The target was a type II toxin-antitoxin system death-on-curing family toxin from Actinomyces.

Target sequence: MSEDIESEDPADAIYRFALCYHEREFGSRYAIIGDDKLRSACGRPFHTFGGEVLFPTLAGRAAALLDAINQAHAFTDGNKRTAWMCLVYFLARSGYSIRADDAEAEALVLAVVKGDVELDFVSSWIAARLSVRRSQ

Starting minibinder sequence: MIRILYRSADFIDYEAEIRLEYDGRLYRVLVEGRLILQTDNEFQIKTELFVEAFELAEAEVRRQ

A model of the two together, with the target as the first chain:
Amino acid sequence: MSEDIESEDPADAIYRFALCYHEREFGSRYAIIGDDKLRSACGRPFHTFGGEVLFPTLAGRAAALLDAINQAHAFTDGNKRTAWMCLVYFLARSGYSIRADDAEAEALVLAVVKGDVELDFVSSWIAARLSVRRSQ
Amino acid sequence: MIRILYRSADFIDYEAEIRLEYDGRLYRVLVEGRLILQTDNEFQIKTELFVEAFELAEAEVRRQ
């Protein structure tokens, strides 16, 4: 067991969160049909090309994550809700909260799944709803 | 006095480190007595409680 490879990798942290949330929310009916795809999706925010980060802004990385998990289809059910929760988790670990009501969050995720929106739109939508988490 | 308004007992049984308070206008999430989130957005509270519960559980596992 390689305990050291799990501790500091942000992609692995998101991956573990996704599995934990999905199992607890949807129970033993959980089926990983795309484990490699889930791992890849959780790494998407941190990809580089030509030595440059592909998503230089927090909102852009968050948008990429939401899209990647939804497109991965890693679970038999609950992919959309899991993707939203991973977005919330990613932002929280970066020091941010996202303010959205249930209906608008659902509408955004559905639009992403259907391919009805561009990634830049998703990034702008997220950016408009961010707030800094306080610890005072 | 503010009562705990969100029930996520089905997720994590770790009671002493997360407190949800509501004063009739704003929700407050406190972790070990420190205010980390204050909002009037109920949906945000539901999602943030699970995130905090997960982080506390992960920290406990690492401590062992």
């Amino acid at each position: 067991m390689s305990e050291d490879i799990e501790s500091e990798d942000p992609a692995d942290a998101i991956y573990r969160f996704a599995l934990c949330y999905h199992e607890r929310e949807f129970g033993s009916r959980y089926a990983i049909i795309g484990d490699d795809k889930l791992r890849s999706a959780c790494g998407r925010p941190f990809h580089t090309f030509g030595g440059e980060v592909l998503f230089p802004t927090l909102a852009g990385r968050a948008a990429a994550l939401l899209d990647a998990i939804n497109q991965a289809h890693a679970f038999t059910d609950g992919n959309k809700r899991t993707a939203w929760m991973c977005l919330v988790y990613f932002l929280a670990r970066s020091g941010y909260s996202i303010r959205a009501d249930d209906a608008e969050a659902e509408a955004l995720v559905l639009a992403v799944v259907k391919g009805d929106v561009e990634l830049d739109f998703v990034s702008s939508w997220i950016a408009a709803r961010l707030s800094v988490r306080r610890s005072q | 006095m503010i009562r705990i308004l969100y029930r996520s007992a089905d997720f994590i049984d770790y009671e002493a480190e997360i407190r949800l308070e509501y004063d009739g206008r704003l929700y407050r999430v406190l972790v070990e007595g420190r205010l980390i989130l204050q909002t009037d957005n109920e949906f945000q509270i539901k999602t943030e409680l699970f995130v905090e519960a997960f982080e506390l559980a992960e920290a406990e596992v690492r401590r062992q």

All structures and effects were computed, by comparing predicted interfaces, and none was measured.

The first design put proline in place of Glu55, a residue of the binder's helix that rested against target Tyr89. The predicted outcome for engagement of the target was essentially no change, and the starting sequence remained the baseline. Pro55 made no lasting contact, suggesting that the contact with Tyr89 contributed little at this stage.

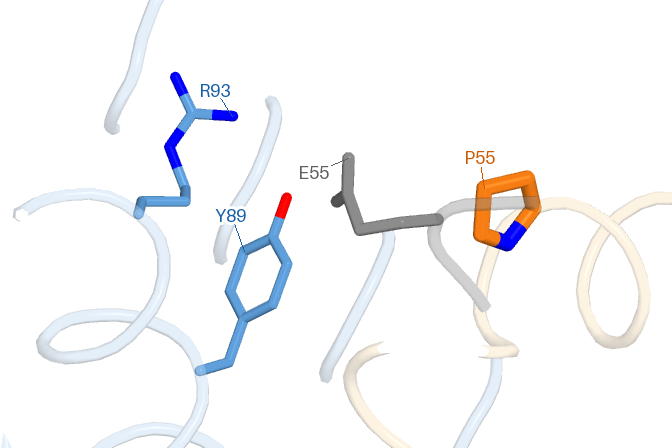
Proline in place of Glu55 near target Tyr89 and Arg93, with the old side chain gray, the new one orange and target residues blue. In every panel, a dashed line is a polar contact in that particular model; the text counts only contacts that most of the models share.

The next design had glutamate in place of Leu35, a strand residue that grazed target Arg134 and Ser135, and tryptophan in place of helix residue Val51, which sat against target Phe17 and Tyr89. The modelled interface was plausibly less stable, and both mutations were dropped. The binder could not be placed with confidence. Tryptophan may have been too bulky for valine's aromatic niche, though it was not tested alone.

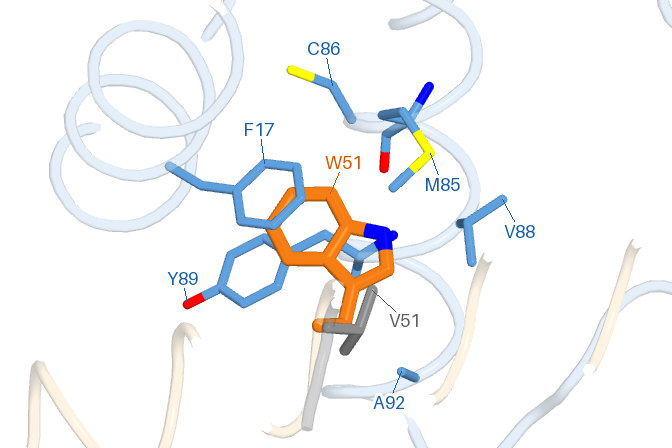
Tryptophan in place of Val51, overlaid on the earlier pose, with target Phe17, Met85, Val88 and Tyr89.

Glutamate then went in place of both Ile36 and Thr47, and serine in place of Glu52. On the binder's third strand, Ile36 had shared a backbone hydrogen bond with target Arg134. In the helix, Thr47 had lain against target Met85 and Val88, and Glu52 had formed a salt bridge with target Arg133. Predicted recognition of the target was far better, and this variant became the baseline.

Glu36 kept the backbone bond and added a salt bridge to Arg134. Glu47 kept threonine's nonpolar contacts and hydrogen-bonded to target Trp84, despite lying near the like charge of target Asp102. Ser52 only skimmed Arg133, while binder Gln44 gained a hydrogen bond to target Ser97. The new polar pairings probably outweighed the losses, including some packing by binder Phe43, but no single mutation could be credited.

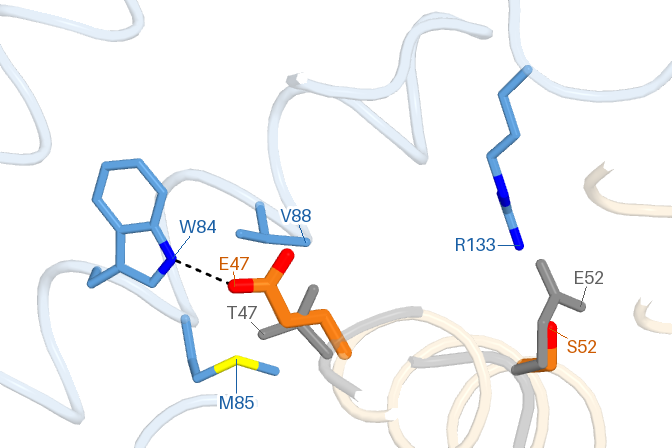
Glutamate in place of Thr47 and serine in place of Glu52, with target Trp84, Met85, Val88 and Arg133.

Phenylalanine in place of Tyr14, on the second strand, was combined with arginine in place of Lys46, in the helix. Neither old residue touched the target consistently. The pair made predicted binding stronger and was carried into the baseline. Phe14 still made no regular contact, but Arg46 formed a salt bridge with target Asp102. Arginine's longer reach and broad charged tip offered a likely explanation, although Phe14 may have helped indirectly.

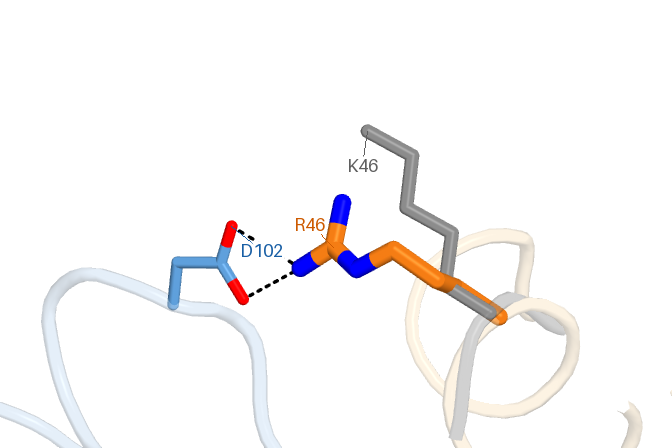
Arginine in place of Lys46, with target Asp102.

Glutamate was tried in place of Gln44, a helix residue that hydrogen-bonded to target Ser97, Arg99 and Ser131 and nestled against target Ile98 and Arg99. Binding was tentatively predicted to be reduced, and glutamine stayed. Glu44 retained the packing and the Ser97 bond but lost the bonds to Arg99 and Ser131. The site seemed to prefer an amide, which can donate as well as accept hydrogen bonds, even with an arginine nearby.

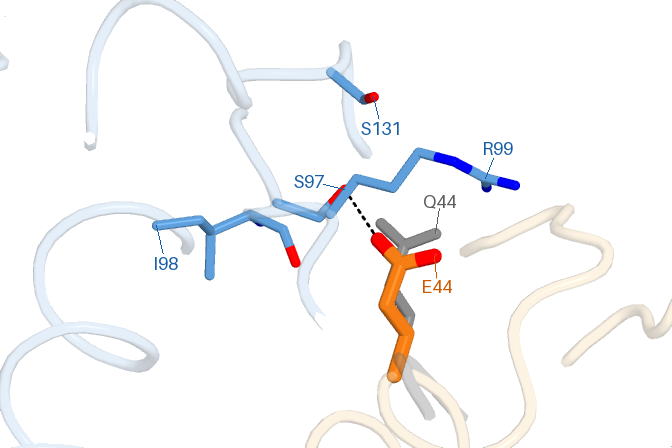
Glutamate in place of Gln44, with target Ser97, Ile98, Arg99 and Ser131.

Another design carried leucine in place of Ser52, which brushed target Arg133, and tyrosine in place of helix residue Glu58, which paired with target Arg16 while lying near target Glu8. This mutant was expected to bind far less avidly than the baseline and was discarded. Leu52 remained peripheral, and Tyr58 traded the salt bridge for contact with target Ala13. The pose shifted, and binder Glu36 lost its links to target Arg133 and Arg134. Removing the charge opposite Arg16 may have loosened an anchor.

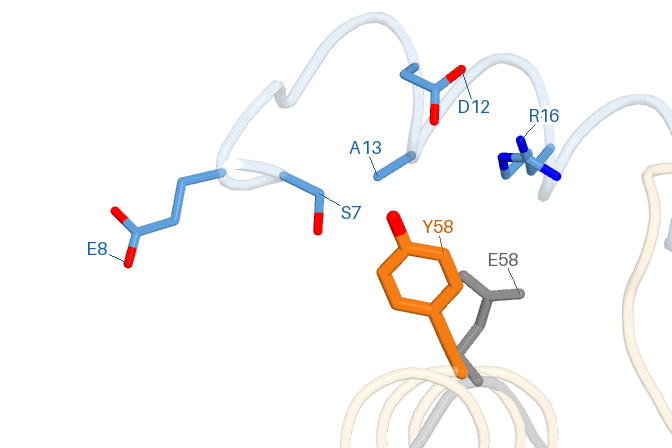
Tyrosine in place of Glu58, with target Glu8, Ala13 and Arg16.

Glutamine went in place of Glu55, which in this baseline formed a salt bridge with target Arg133. The predicted outcome for engagement was a large loss, so glutamate was retained. Gln55 leaned on target Tyr89 instead, and binder Glu36 and Gln44 each lost part of their hold. Since glutamine is nearly the same size, the missing charge was the likely cause. The earlier proline had been tolerated in a design where Glu55 had no such bridge to lose.

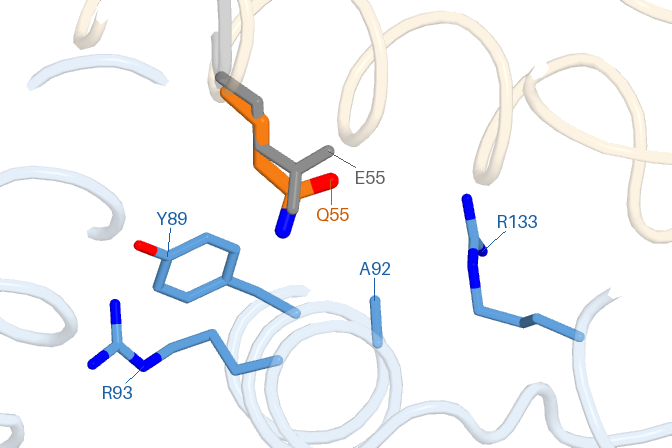
Glutamine in place of Glu55, with target Tyr89 and Arg133.

The following design placed valine in place of Gln44, arginine in place of Glu47 and tyrosine in place of Val51. These helix residues had engaged, respectively, the target's Ser97 to Arg99 stretch, its Trp84, Met85 and Val88, and its Phe17 and Tyr89. The modelled interface was plausibly far less stable, and the baseline stood. No reliable pose emerged. Lost hydrogen bonds, reversed charge and crowding could each have contributed.

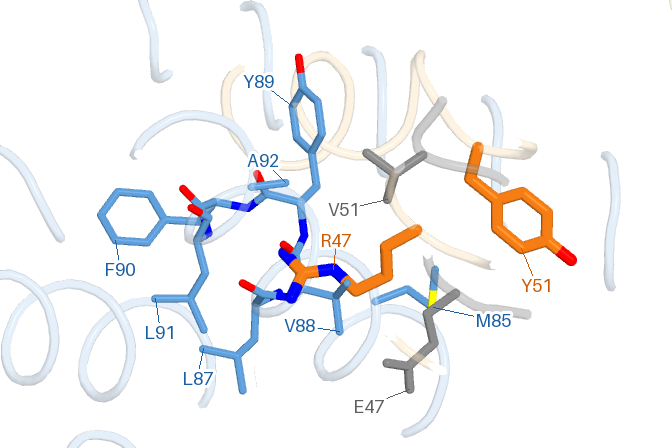
Tyrosine in place of Val51 and arginine in place of Glu47, overlaid on the earlier pose, with target Met85, Val88 and Tyr89.

Valine in place of the hydrogen-bonding Gln44 was also tested with serine in place of Asn41 and lysine in place of Glu48. Loop residue Asn41 had touched target Arg99, and helix residue Glu48 had formed a salt bridge with target Arg133. Predicted recognition was far poorer, and none was kept. The binder's placement was uncertain. Lysine would be expected to repel Arg133, and valine could not supply glutamine's side-chain bonds.

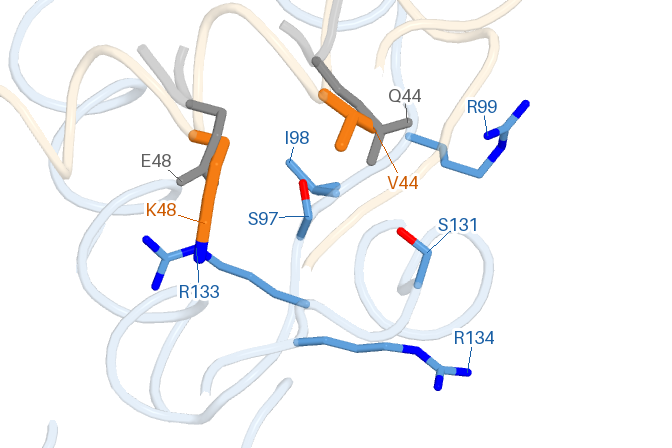
Valine in place of Gln44 and lysine in place of Glu48, overlaid on the earlier pose, with target Ser97, Arg99, Ser131 and Arg133.

Methionine in place of Leu35, at the fringe of target Arg134 and Ser135, came with glutamate in place of Arg63, which had no stable contact from the helix's end. Together they made predicted binding much weaker and were set aside. Neither new residue engaged the target, yet the pose moved and binder Glu36 lost its links to target Arg133 and Arg134. Contacts at the mutated positions did not explain so large an effect.

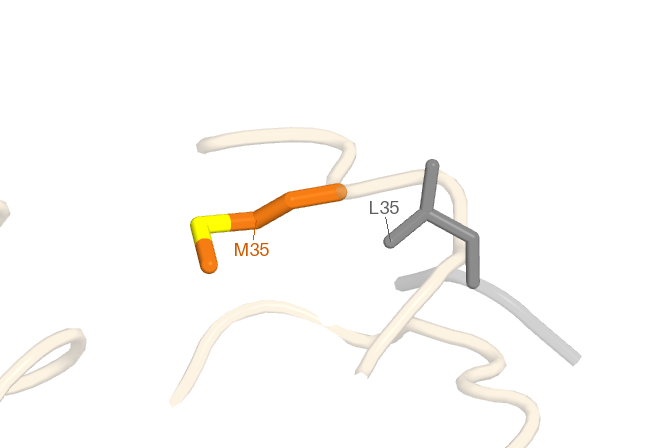
Methionine in place of Leu35, with the old binder overlaid on the new pose and no target residue close enough to draw.

Next came histidine in place of Phe43, which lay against target Asp101 and Asp102 early in the binder's helix, and aspartate in place of Glu58, the partner of target Arg16. Predicted binding was sharply reduced, leaving the baseline as it was. Asp58 preserved the salt bridge, whereas His43 made only glancing contact with target Ala100 and Asp102. Lost phenylalanine packing was a plausible cause, but the shorter aspartate might also have pulled the helix out of position.

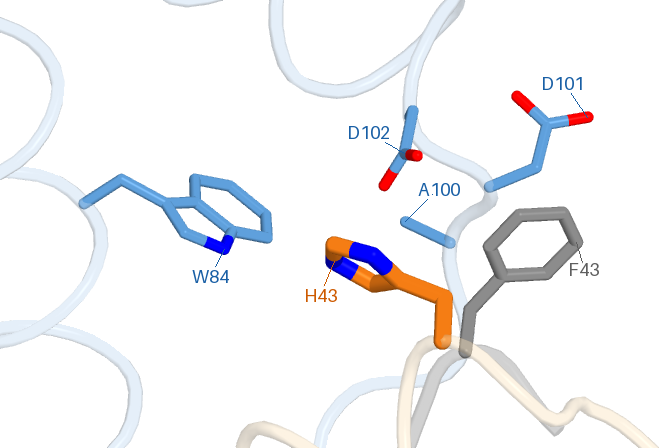
Histidine in place of Phe43, with target Trp84, Ala100, Asp101 and Asp102.

Asparagine was put in place of strand residue Arg34, which just reached target Gln136, and glycine in place of helix residue Phe54, which fitted among target Arg16, Phe17, Cys20 and Tyr89. The mutant was expected to bind much less avidly and was not adopted. It had no well-defined pose. Glycine probably both emptied a hydrophobic site and weakened the helix, though its effect was not isolated.

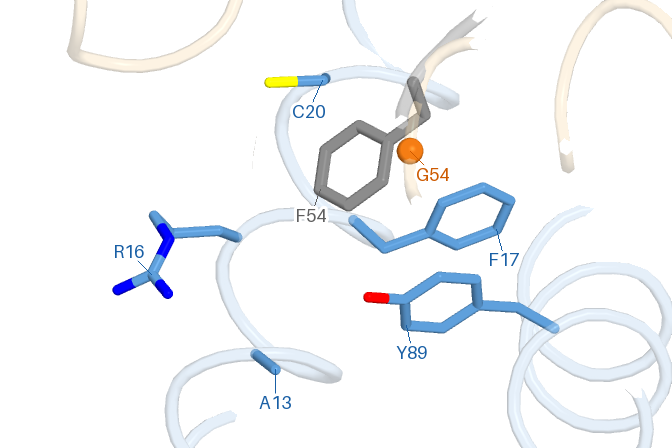
Glycine in place of Phe54, with target Arg16, Phe17, Cys20 and Tyr89.

A further design had valine in place of Leu37, a loop residue loosely touching target Ser97 and Val132 to Arg134, and alanine in place of Glu58, opposite target Arg16. The predicted outcome for engagement was a heavy loss, and the baseline was kept. Val37 only grazed Arg133 and Arg134, and Ala58 had no persistent contact. As with tyrosine at 58, the Arg16 salt bridge disappeared, again suggesting that the acid mattered.

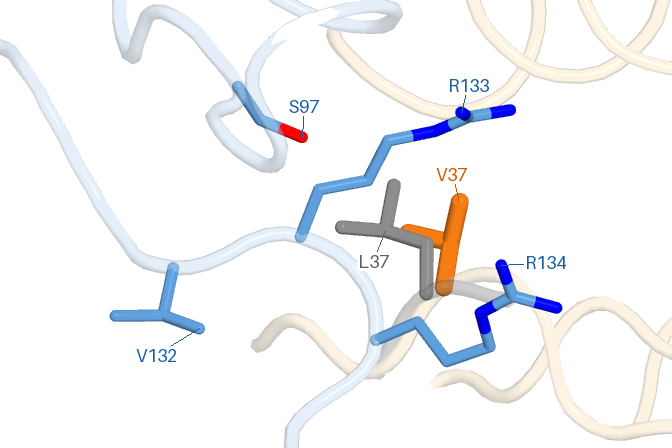
Valine in place of Leu37, with target Ser97, Val132, Arg133 and Arg134.

Tryptophan in place of Gln44, the partner of target Ser97, Arg99 and Ser131, was paired with leucine in place of Phe50, a helix residue surrounded by target Phe17, Cys20, Tyr21, Arg24 and Met85. The modelled interface was plausibly much less stable, and both were rejected. No trustworthy arrangement was found. Tryptophan may have crowded a polar site while leucine underfilled a broad, largely nonpolar one.

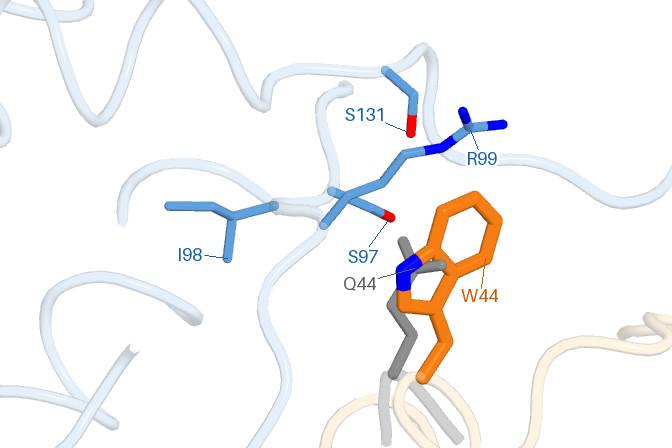
Tryptophan in place of Gln44, with target Ser97, Ile98, Arg99 and Ser131.

Isoleucine went in place of the loosely engaged Leu37, aspartate in place of Asn41, beside target Arg99, and alanine in place of Arg46, which paired with target Asp102. Predicted recognition was poorer, and the baseline was unchanged. Ile37 settled against target Arg133, but Asp41 only skirted target Ala100 and Asp101, and Ala46 gave up the salt bridge. Binder Thr39 and Asp40 also let go of Arg99. These lost polar contacts likely outweighed the added packing.

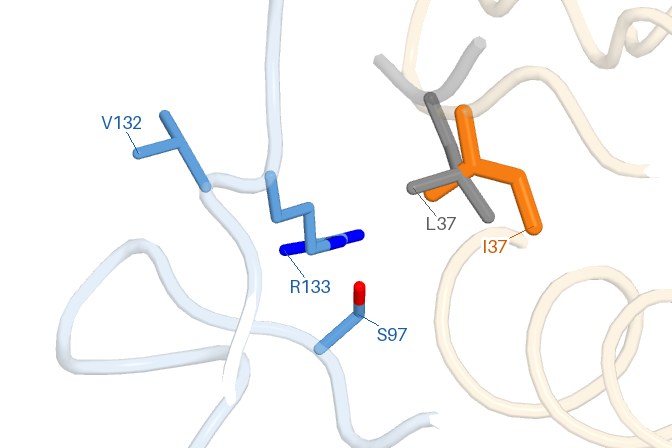
Isoleucine in place of Leu37, with target Ser97, Val132 and Arg133.

Methionine was introduced in place of both Glu47 and Glu55, the polar partners of target Trp84 and Arg133, with tyrosine in place of Phe50, in the site around target Phe17 and Tyr21. The mutations made predicted binding far weaker and were not retained. Met47 lay against target Trp84 and Met85, Met55 against target Tyr89 and Ala92, and Tyr50 kept phenylalanine's neighbors except target Cys20. Nonpolar contact apparently could not replace the hydrogen bond and salt bridge, consistent with the glutamine result at 55.

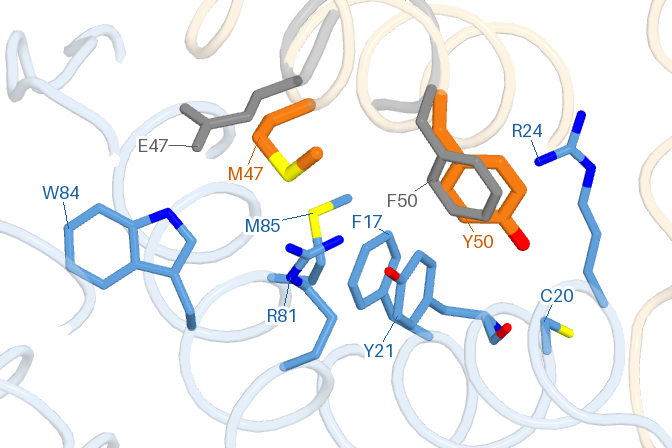
Tyrosine in place of Phe50 and methionine in place of Glu47, with target Phe17, Cys20, Tyr21, Trp84 and Met85.

Arginine was tried in place of Glu32, a third-strand residue with no sustained target contact. Predicted binding improved, and the mutation entered the baseline. Arg32 did not engage the target either, but the pose shifted. Binder Met1 and Glu17 gained backbone hydrogen bonds with target Arg24, and binder Arg19 paired with target Glu23, while binder Glu36 lost its Arg133 salt bridge and its backbone bond to Arg134. The benefit appeared indirect, and its origin was unclear.

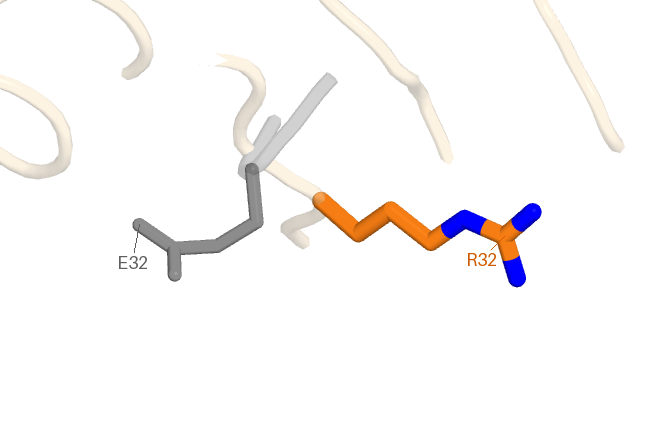
Arginine in place of Glu32, with the old binder overlaid on the new pose and no target residue close enough to draw.

This design was the best overall, with a confidently modelled interface and far better predicted binding than the start. It carried Phe14, Arg32, Glu36, Arg46, Glu47 and Ser52.

Final sequence: MIRILYRSADFIDFEAEIRLEYDGRLYRVLVRGRLELQTDNEFQIREELFVSAFELAEAEVRRQ

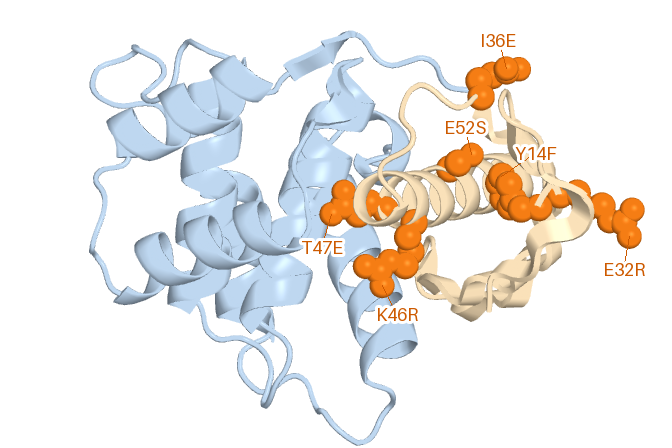
The final complex, with the target pale blue, the binder pale orange and side chains that differ from the start as orange spheres.

The predictions favored a binder helix with a hydrophobic center: Phe50 and Phe54 around target Phe17 and Cys20, a compact Val51 against target Phe17 and Tyr89, and Phe43 by target Trp84 and Asp102. Acids flanked this center, with binder Glu47 bonding to Trp84, Glu55 to Arg133 and Glu58 to Arg16. In the final pose, binder Glu48 bonded to target Ser97, Gln38 held the backbone of target Val132 and Arg134, and the sheet engaged target Glu23 and Arg24. An amide at binder position 44 and arginine at 46 were favored in the preceding pose, though neither was among the final contacts.

The predictions disfavored removing the acids that faced target arginines, replacing Gln44, enlarging Val51 or shrinking the phenylalanines. Only the charge at 55 and the amide at 44 were supported by single mutations, and the rest was inferred from combinations. Positions without direct contact also deserved care, since changes there moved the modelled pose for both better and worse.